Scientist: A small protein surface that mixes oily side chains with charged and polar ones poses a chemical problem: how do you cover the former without stranding the latter away from water? Our target is a FeoA-like domain-containing protein from Pseudomonadota, and the binder is a nanobody, numbered sequentially along its chain rather than by an antibody scheme.

The target sequence: MSEEAEIESDIGKIYRILSLRKCPLSQRVSLYTRGIIPGKEIRLRQISPLGDPLIVEINQQTFAINRDMWSCFDLEECRS

The starting nanobody: QVQLVESGGGVVQAGGSLRLSCAASGSDFEITSMAWYRQAPGNVRRLVAAIRSSTGRTNYEDSVRGRFTISRDNAENTVSLQMNSLKPEDTAIYYCNVVIKPPDGVFFEESWGQGTQVTVSS

The predicted pose of the binder on its target:
Amino acid sequence: MSEEAEIESDIGKIYRILSLRKCPLSQRVSLYTRGIIPGKEIRLRQISPLGDPLIVEINQQTFAINRDMWSCFDLEECRS
Amino acid sequence: QVQLVESGGGVVQAGGSLRLSCAASGSDFEITSMAWYRQAPGNVRRLVAAIRSSTGRTNYEDSVRGRFTISRDNAENTVSLQMNSLKPEDTAIYYCNVVIKPPDGVFFEESWGQGTQVTVSS
């Protein structure tokens, strides 16, 4: 994956999901059923010891997601 | 759903050995990785060793490298941790962890054992 080293720099940052249109439809349906939709904030908490899955926080819930999913989210870093 | 059964903990003198086992049971699941974590009193749970089921690739905490060996039996969905040259600082509750291949390609599922006590006396 071309972004593997850059994912580690994203740890701890909070992002807003702008769109999921780059995600395949079947995966997008799974995200929607969990309330993961545009407008929600997502935080990358950590990367599992063997490099996959990623541990993310959305709506104060923790999820273990496929590493490839991070690259298909259209994200904007949240600033205050 | 995956259920984990841990065994092999106990009390041993420093320099001794123990072997932990964790068997995953249930139907219609595929394990991608298995791991052992430990938590000493007053500390956070930390990785001890992990193994990827498909390749056998391992990752060990530095303090156990060379003393502990993680191994798997994919046919029985069992992971073992052989612990040699045990030290008092290895005293902790040891937890089995499994990661299951996501059915939808998005969300991995984790399952944890209830923990087994290992106590190393000096």

Colleague: Every structure and binding change we discuss is a computational prediction, not an observation. Each round alters the baseline, meaning the best design so far. At the outset, the nanobody has no reliably modelled position on the target.

Scientist: How does Phe107→Tyr, in the binder's CDR3, look for binding?

Colleague: Poor; predicted binding deteriorates. The mutation adds a polar hydroxyl to an aromatic ring. Neither version settles into a trustworthy pose, so contacts cannot explain the decline. Phe107 stays.

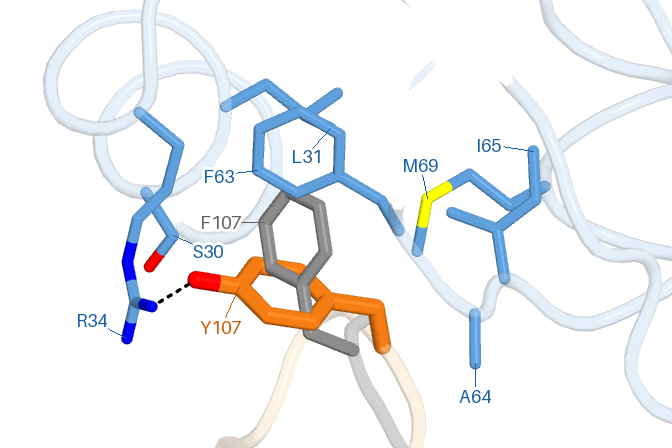
Phe107→Tyr near target residues including Leu31, Arg34, Phe63 and Ile65, with the old side chain in gray, the new one in orange and the target's residues in blue. In every panel, a dashed line is a polar contact in that particular model; some don't hold up in repeat predictions, and the text doesn't count them.

Scientist: Does Ala50→Leu, in CDR2, disrupt the binder's association with the target?

Colleague: Yes, association is predicted to suffer. A methyl group becomes a much bulkier, branched side chain, which may be hard to accommodate. With the pose uncertain both before and after, that is only a guess. We keep Ala50.

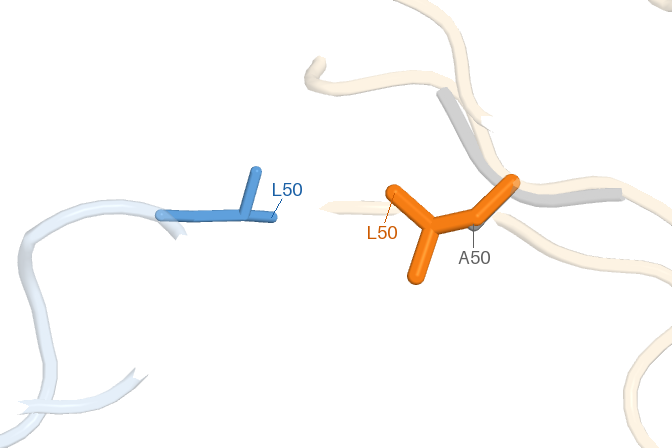
Ala50→Leu beside target Leu50, with the old binder laid onto the new pose.

Scientist: Does the CDR1 variant Phe29→Leu retain, exceed or fall short of the baseline's binding?

Colleague: It exceeds it in the prediction and becomes the baseline. The nanobody now has a credible pose, yet its Leu29 makes no consistent contact with the target. The benefit is presumably indirect, perhaps because a smaller hydrophobic side chain changes how CDR1 sits against the rest of the binder.

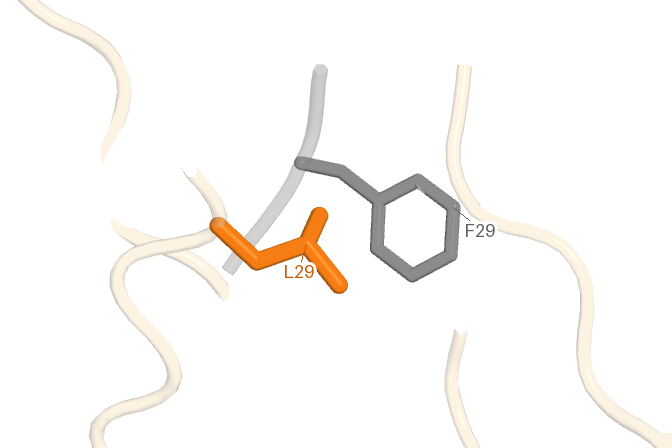
Phe29→Leu, with no target residue near enough to be drawn.

Scientist: Does Arg52→Asn, in CDR2, hurt binding?

Colleague: No, computed binding is essentially unchanged. The binder's Arg52 lies against target Leu50 and hydrogen-bonds to that residue's backbone. The shorter, neutral Asn loses the bond and only grazes Leu50. That suggests these contacts contribute little by themselves, but with nothing gained, the baseline keeps Arg52.

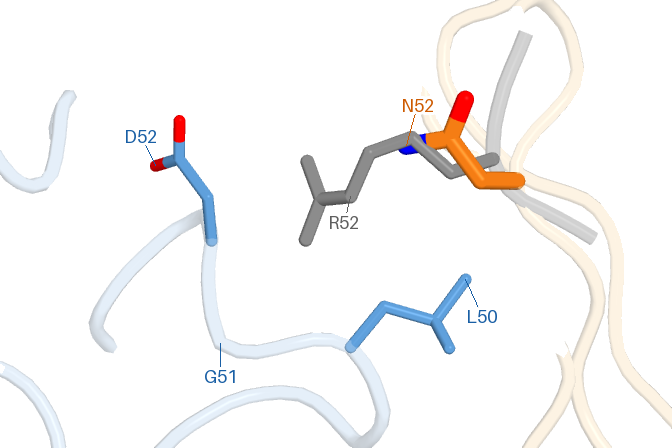
Arg52→Asn next to target Leu50, Gly51 and Asp52.

Scientist: Is the nanobody a worse binder after Phe107→Ser?

Colleague: Yes, it is predicted to bind worse. In the current baseline, the Phe107 ring nestles among the target's Ser30, Leu31, Arg34, Ile36, Phe63 and Ile65. That is a largely hydrophobic patch, and even arginine offers a nonpolar stretch for a ring to rest on. With Ser, the pose becomes unreliable, probably because so small and polar a side chain cannot cover the patch. Phe107 remains.

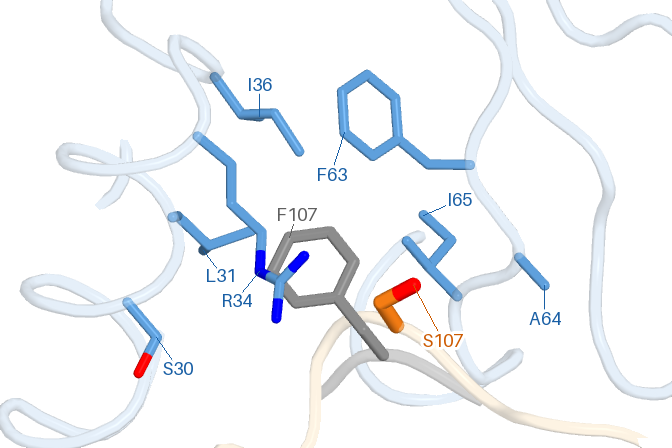
Phe107→Ser among target Ser30, Leu31, Arg34, Ile36, Phe63 and Ile65.

Scientist: Is Phe108→Tyr + Glu110→Tyr, both in CDR3, tolerated without loss of affinity?

Colleague: Yes, and predicted affinity even improves, so both mutations enter the baseline. The binder's Phe108 rests against target Asp52, Pro53, Ala64, Ile65 and Asn66, and its backbone hydrogen-bonds to that of Ala64. Tyr108 preserves the backbone bond and the packing from Pro53 onward, while its contact with Asp52 becomes a hydrogen bond. A hydroxyl is a natural partner for that carboxylate.

The binder's Glu110 has no lasting contact, whereas Tyr110 hydrogen-bonds to target Ser48 and lies against Pro53, Ile55 and Ala64. Either mutation could help, and since they arrive together, neither can take the credit.

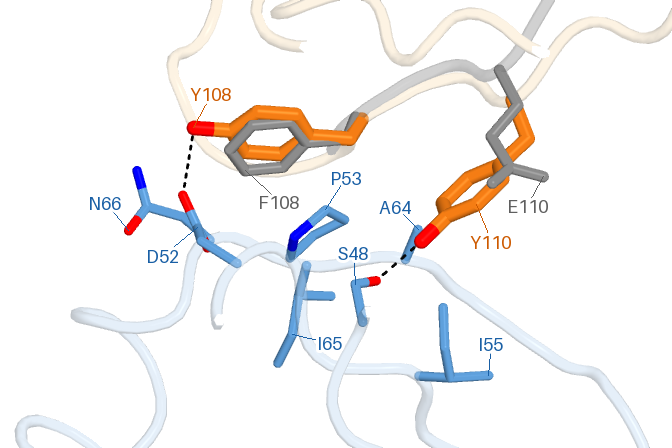
Phe108→Tyr + Glu110→Tyr with target Ser48, Asp52, Pro53, Ile55, Ala64, Ile65 and Asn66.

Scientist: How does Phe107→Asn look for binding?

Colleague: Unfavorable; modelled binding weakens. Of the patch that Phe covers, Asn touches only target Phe63, although it adds hydrogen bonding to the backbone of Ala64. The binder's neighboring Val106 picks up target Arg34 but loses Gln27, Ser30 and its backbone bond with Asn66. The new polar contacts apparently cannot repay the lost packing and the disturbed loop. The baseline stands.

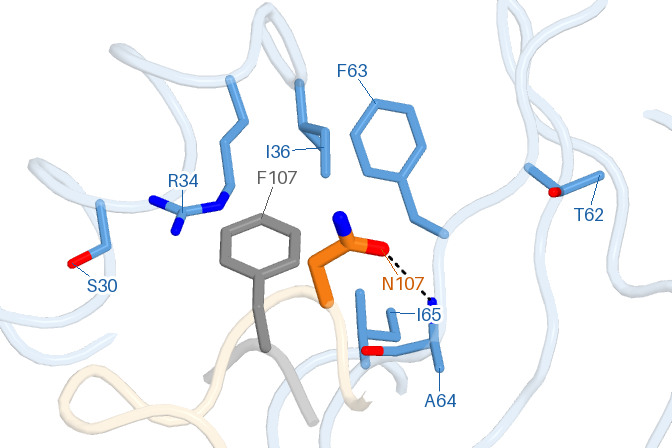
Phe107→Asn near target Ser30, Arg34, Ile36, Phe63, Ala64 and Ile65.

Scientist: Does Tyr108→Leu disrupt association with the target?

Colleague: Yes, the prediction is for weaker association. Leu still meets target Pro53, Ala64, Ile65 and Asn66 and keeps the backbone bond with Ala64. It cannot hydrogen-bond to Asp52, and the binder's Phe107 also slips away from target Ser30. The cost might come from the missing bond or from a branched side chain nudging the loop, and this round cannot separate them. We keep Tyr108.

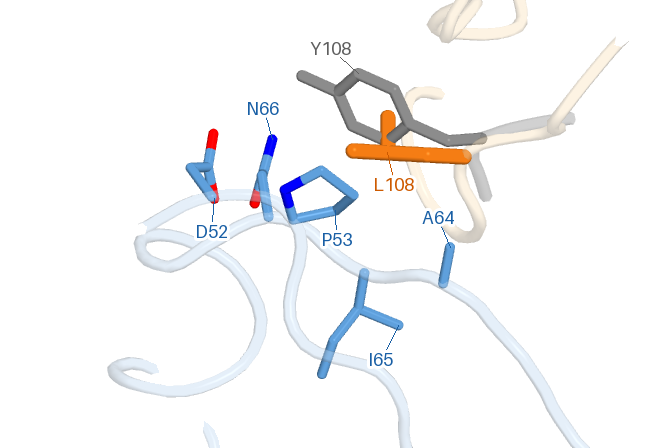
Tyr108→Leu beside target Asp52, Pro53, Ala64, Ile65 and Asn66.

Scientist: Does the Ala50→Ser variant retain, exceed or fall short of the baseline's binding?

Colleague: It falls far short in the prediction. The binder's Ala50 touches the target's Leu50, and with Ser there the complex no longer has a dependable pose. A hydroxyl pressed against leucine would give up water without gaining a partner. Taken with the earlier Leu variant, this suggests that the position needs to be both small and nonpolar, though one lost contact hardly explains so large a drop. Ala50 stays.

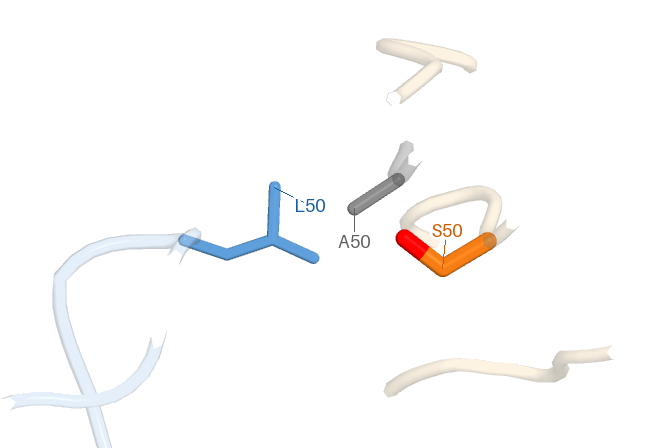
Ala50→Ser beside target Leu50.

Scientist: Does Phe107→Ser hurt binding now that the baseline carries Tyr108 and Tyr110?

Colleague: Yes, it again hurts predicted binding. The ring's contacts with target Ser30, Leu31, Arg34, Ile36, Phe63 and Ile65 give way to an uncertain pose. The nearby tyrosines do not seem able to stand in for it, so Phe107 is retained.

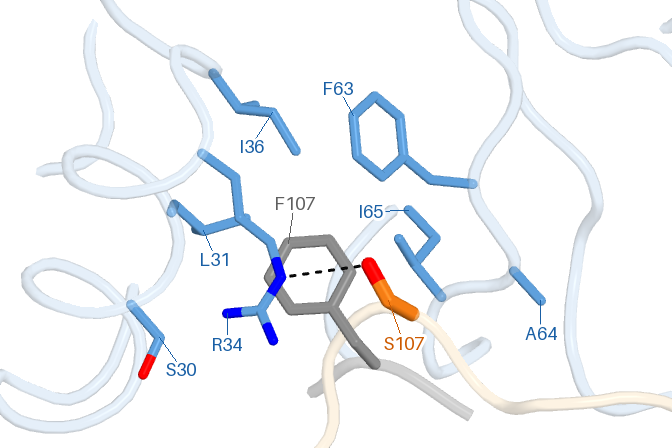
Phe107→Ser in the tyrosine-bearing baseline, with target Ser30, Leu31, Arg34, Ile36, Phe63 and Ile65.

Scientist: Is the nanobody a worse binder after Thr32→Asn, in CDR1?

Colleague: No, it is expected to bind better, and Asn32 joins the baseline. Thr32 has no regular contact with the target, and Asn only brushes target Asp52 and Pro53. Elsewhere, the binder's Arg57 in CDR2 now lies against target Leu50 and hydrogen-bonds to its backbone. The gain may therefore reflect a better seating of the loops more than anything the amide touches.

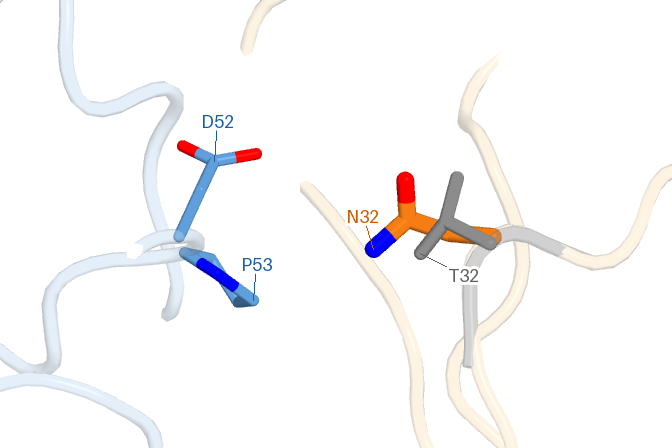
Thr32→Asn near target Asp52 and Pro53.

Scientist: Is Tyr110→Leu tolerated without loss of affinity?

Colleague: Yes, and computed affinity rises, so Leu110 is carried forward. In the current baseline, the binder's Tyr110 packs only against target Ala64, without its earlier hydrogen bond to Ser48. Leu makes just glancing contact with Ile55 and Ala64. A smaller nonpolar group may suit this edge of the site, but the contacts do not really account for the improvement.

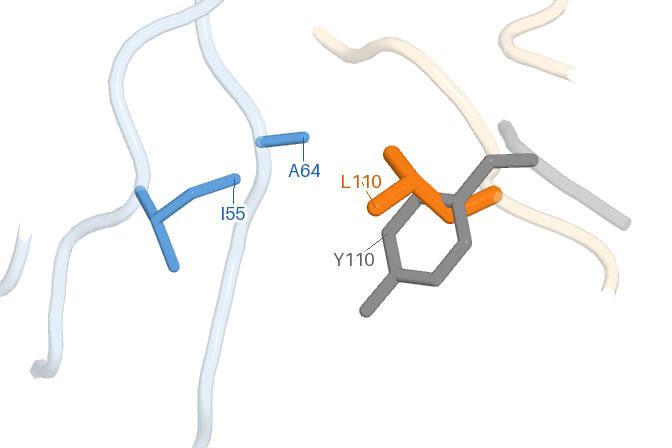
Tyr110→Leu near target Ile55 and Ala64.

Scientist: How does Pro102→Leu, in CDR3, look for binding?

Colleague: Promising; predicted binding improves, and this variant becomes the baseline. Pro102 makes no persistent contact, and Leu only skims target Arg34. Proline restricts the backbone, so replacing it might let CDR3 present residues 104 to 108 more comfortably. That is an inference, since the faint new contact explains little.

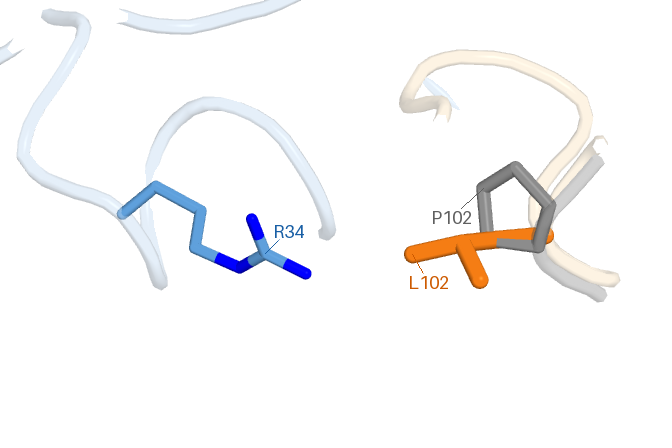
Pro102→Leu near target Arg34.

Scientist: Does Tyr108→Met disrupt association with the target?

Colleague: No, modelled association is about the same. Met keeps the backbone bond with target Ala64 and the packing against Pro53 and Asn66, but gives up the hydrogen bond to Asp52 and the packing against Ala64 and Ile65. Meanwhile, the backbone of the binder's Gly105 switches its hydrogen bond from target Asn66 to Gln27.

So the Asp52 bond looks dispensable, and its loss alone is unlikely to explain the Leu108 result. Flexible, unbranched Met may fit where Leu does not, although the two are compared with different baselines. Without a gain, Tyr108 stays.

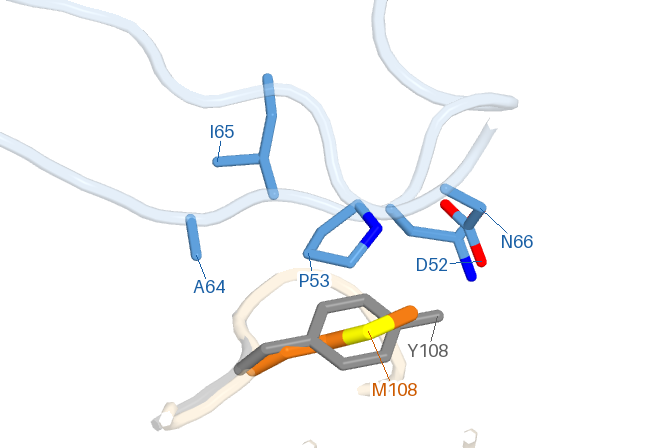
Tyr108→Met beside target Asp52, Pro53, Ala64, Ile65 and Asn66.

Scientist: Does the Phe107→His variant retain, exceed or fall short of the baseline's binding?

Colleague: It is predicted to fall short. His still reaches Ser30, Leu31 and Arg34 on the target's helix, but loses Ile36, Phe63 and Ile65. Being aromatic appears insufficient: this ring is smaller and more polar, and leaves much of the oily patch uncovered. The baseline keeps Phe107.

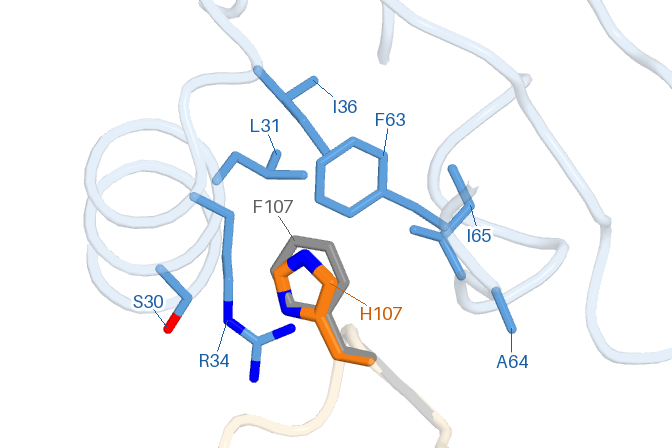
Phe107→His among target Ser30, Leu31, Arg34, Ile36, Phe63 and Ile65.

Scientist: Does Phe107→Val hurt binding?

Colleague: Yes, predicted binding declines. Val is hydrophobic but short, and of the ring's partners it keeps only target Arg34. The binder's Asp104 gains a salt bridge to that arginine, yet this does not make up the difference. The position seems to need reach as well as nonpolar character, so Phe107 stays.

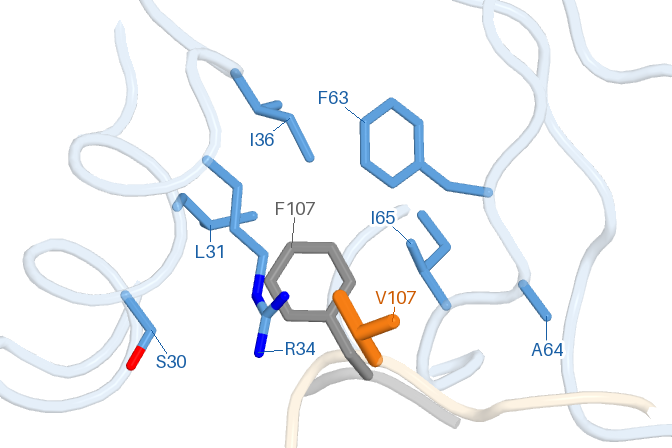
Phe107→Val among target Ser30, Leu31, Arg34, Ile36, Phe63 and Ile65.

Scientist: Which design comes out best overall?

Colleague: The one carrying Phe29→Leu + Thr32→Asn + Pro102→Leu + Phe108→Tyr + Glu110→Leu, with position 110 passing through Tyr on the way. It is predicted to bind far better than the start, and its interface is modelled with confidence.

Its sequence: QVQLVESGGGVVQAGGSLRLSCAASGSDLEINSMAWYRQAPGNVRRLVAAIRSSTGRTNYEDSVRGRFTISRDNAENTVSLQMNSLKPEDTAIYYCNVVIKLPDGVFYELSWGQGTQVTVSS

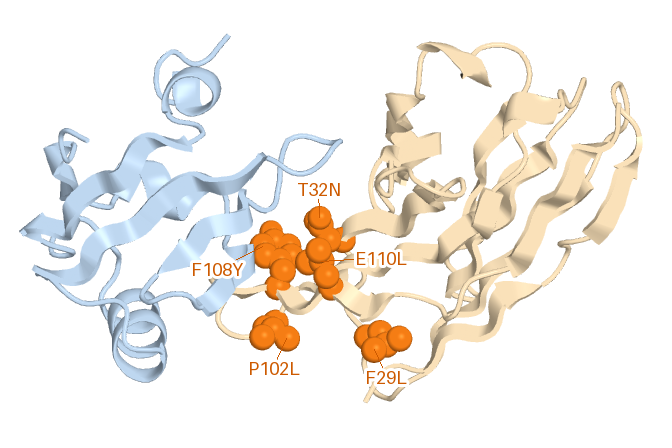
The whole final complex, with the target in pale blue, the binder in pale orange and side chains that differ from the start as orange spheres.

Scientist: What does this target want from a binder?

Colleague: The predictions favor a CDR3 that combines hydrophobic packing with backbone pairing. The binder's Phe107 is central, spanning the target's helix at Ser30, Leu31 and Arg34 and reaching Ile36, Phe63 and Ile65. Beside it, Val106 rests on target Gln27, Leu31 and Met69, while the backbones of Gly105 and Val106 bond to target Asn66. Position 108 pairs with the backbone of target Ala64 and covers Pro53, where Tyr serves well and Met about equally.

A second patch grips target Pro49 and Leu50. It favors a small, nonpolar Ala at binder position 50, supported by Leu47, Arg52, Arg57 and Asn59, although Arg52 looks replaceable. Away from the main contacts, the predictions prefer binder Leu29, Asn32, Leu102 and Leu110, possibly for how they arrange the loops.

What they disfavor is anything smaller or more polar than Phe at binder position 107, added bulk or a hydroxyl at 50, and Leu at 108. Above all, avoid trading the packing of Phe107 for a new hydrogen bond or salt bridge.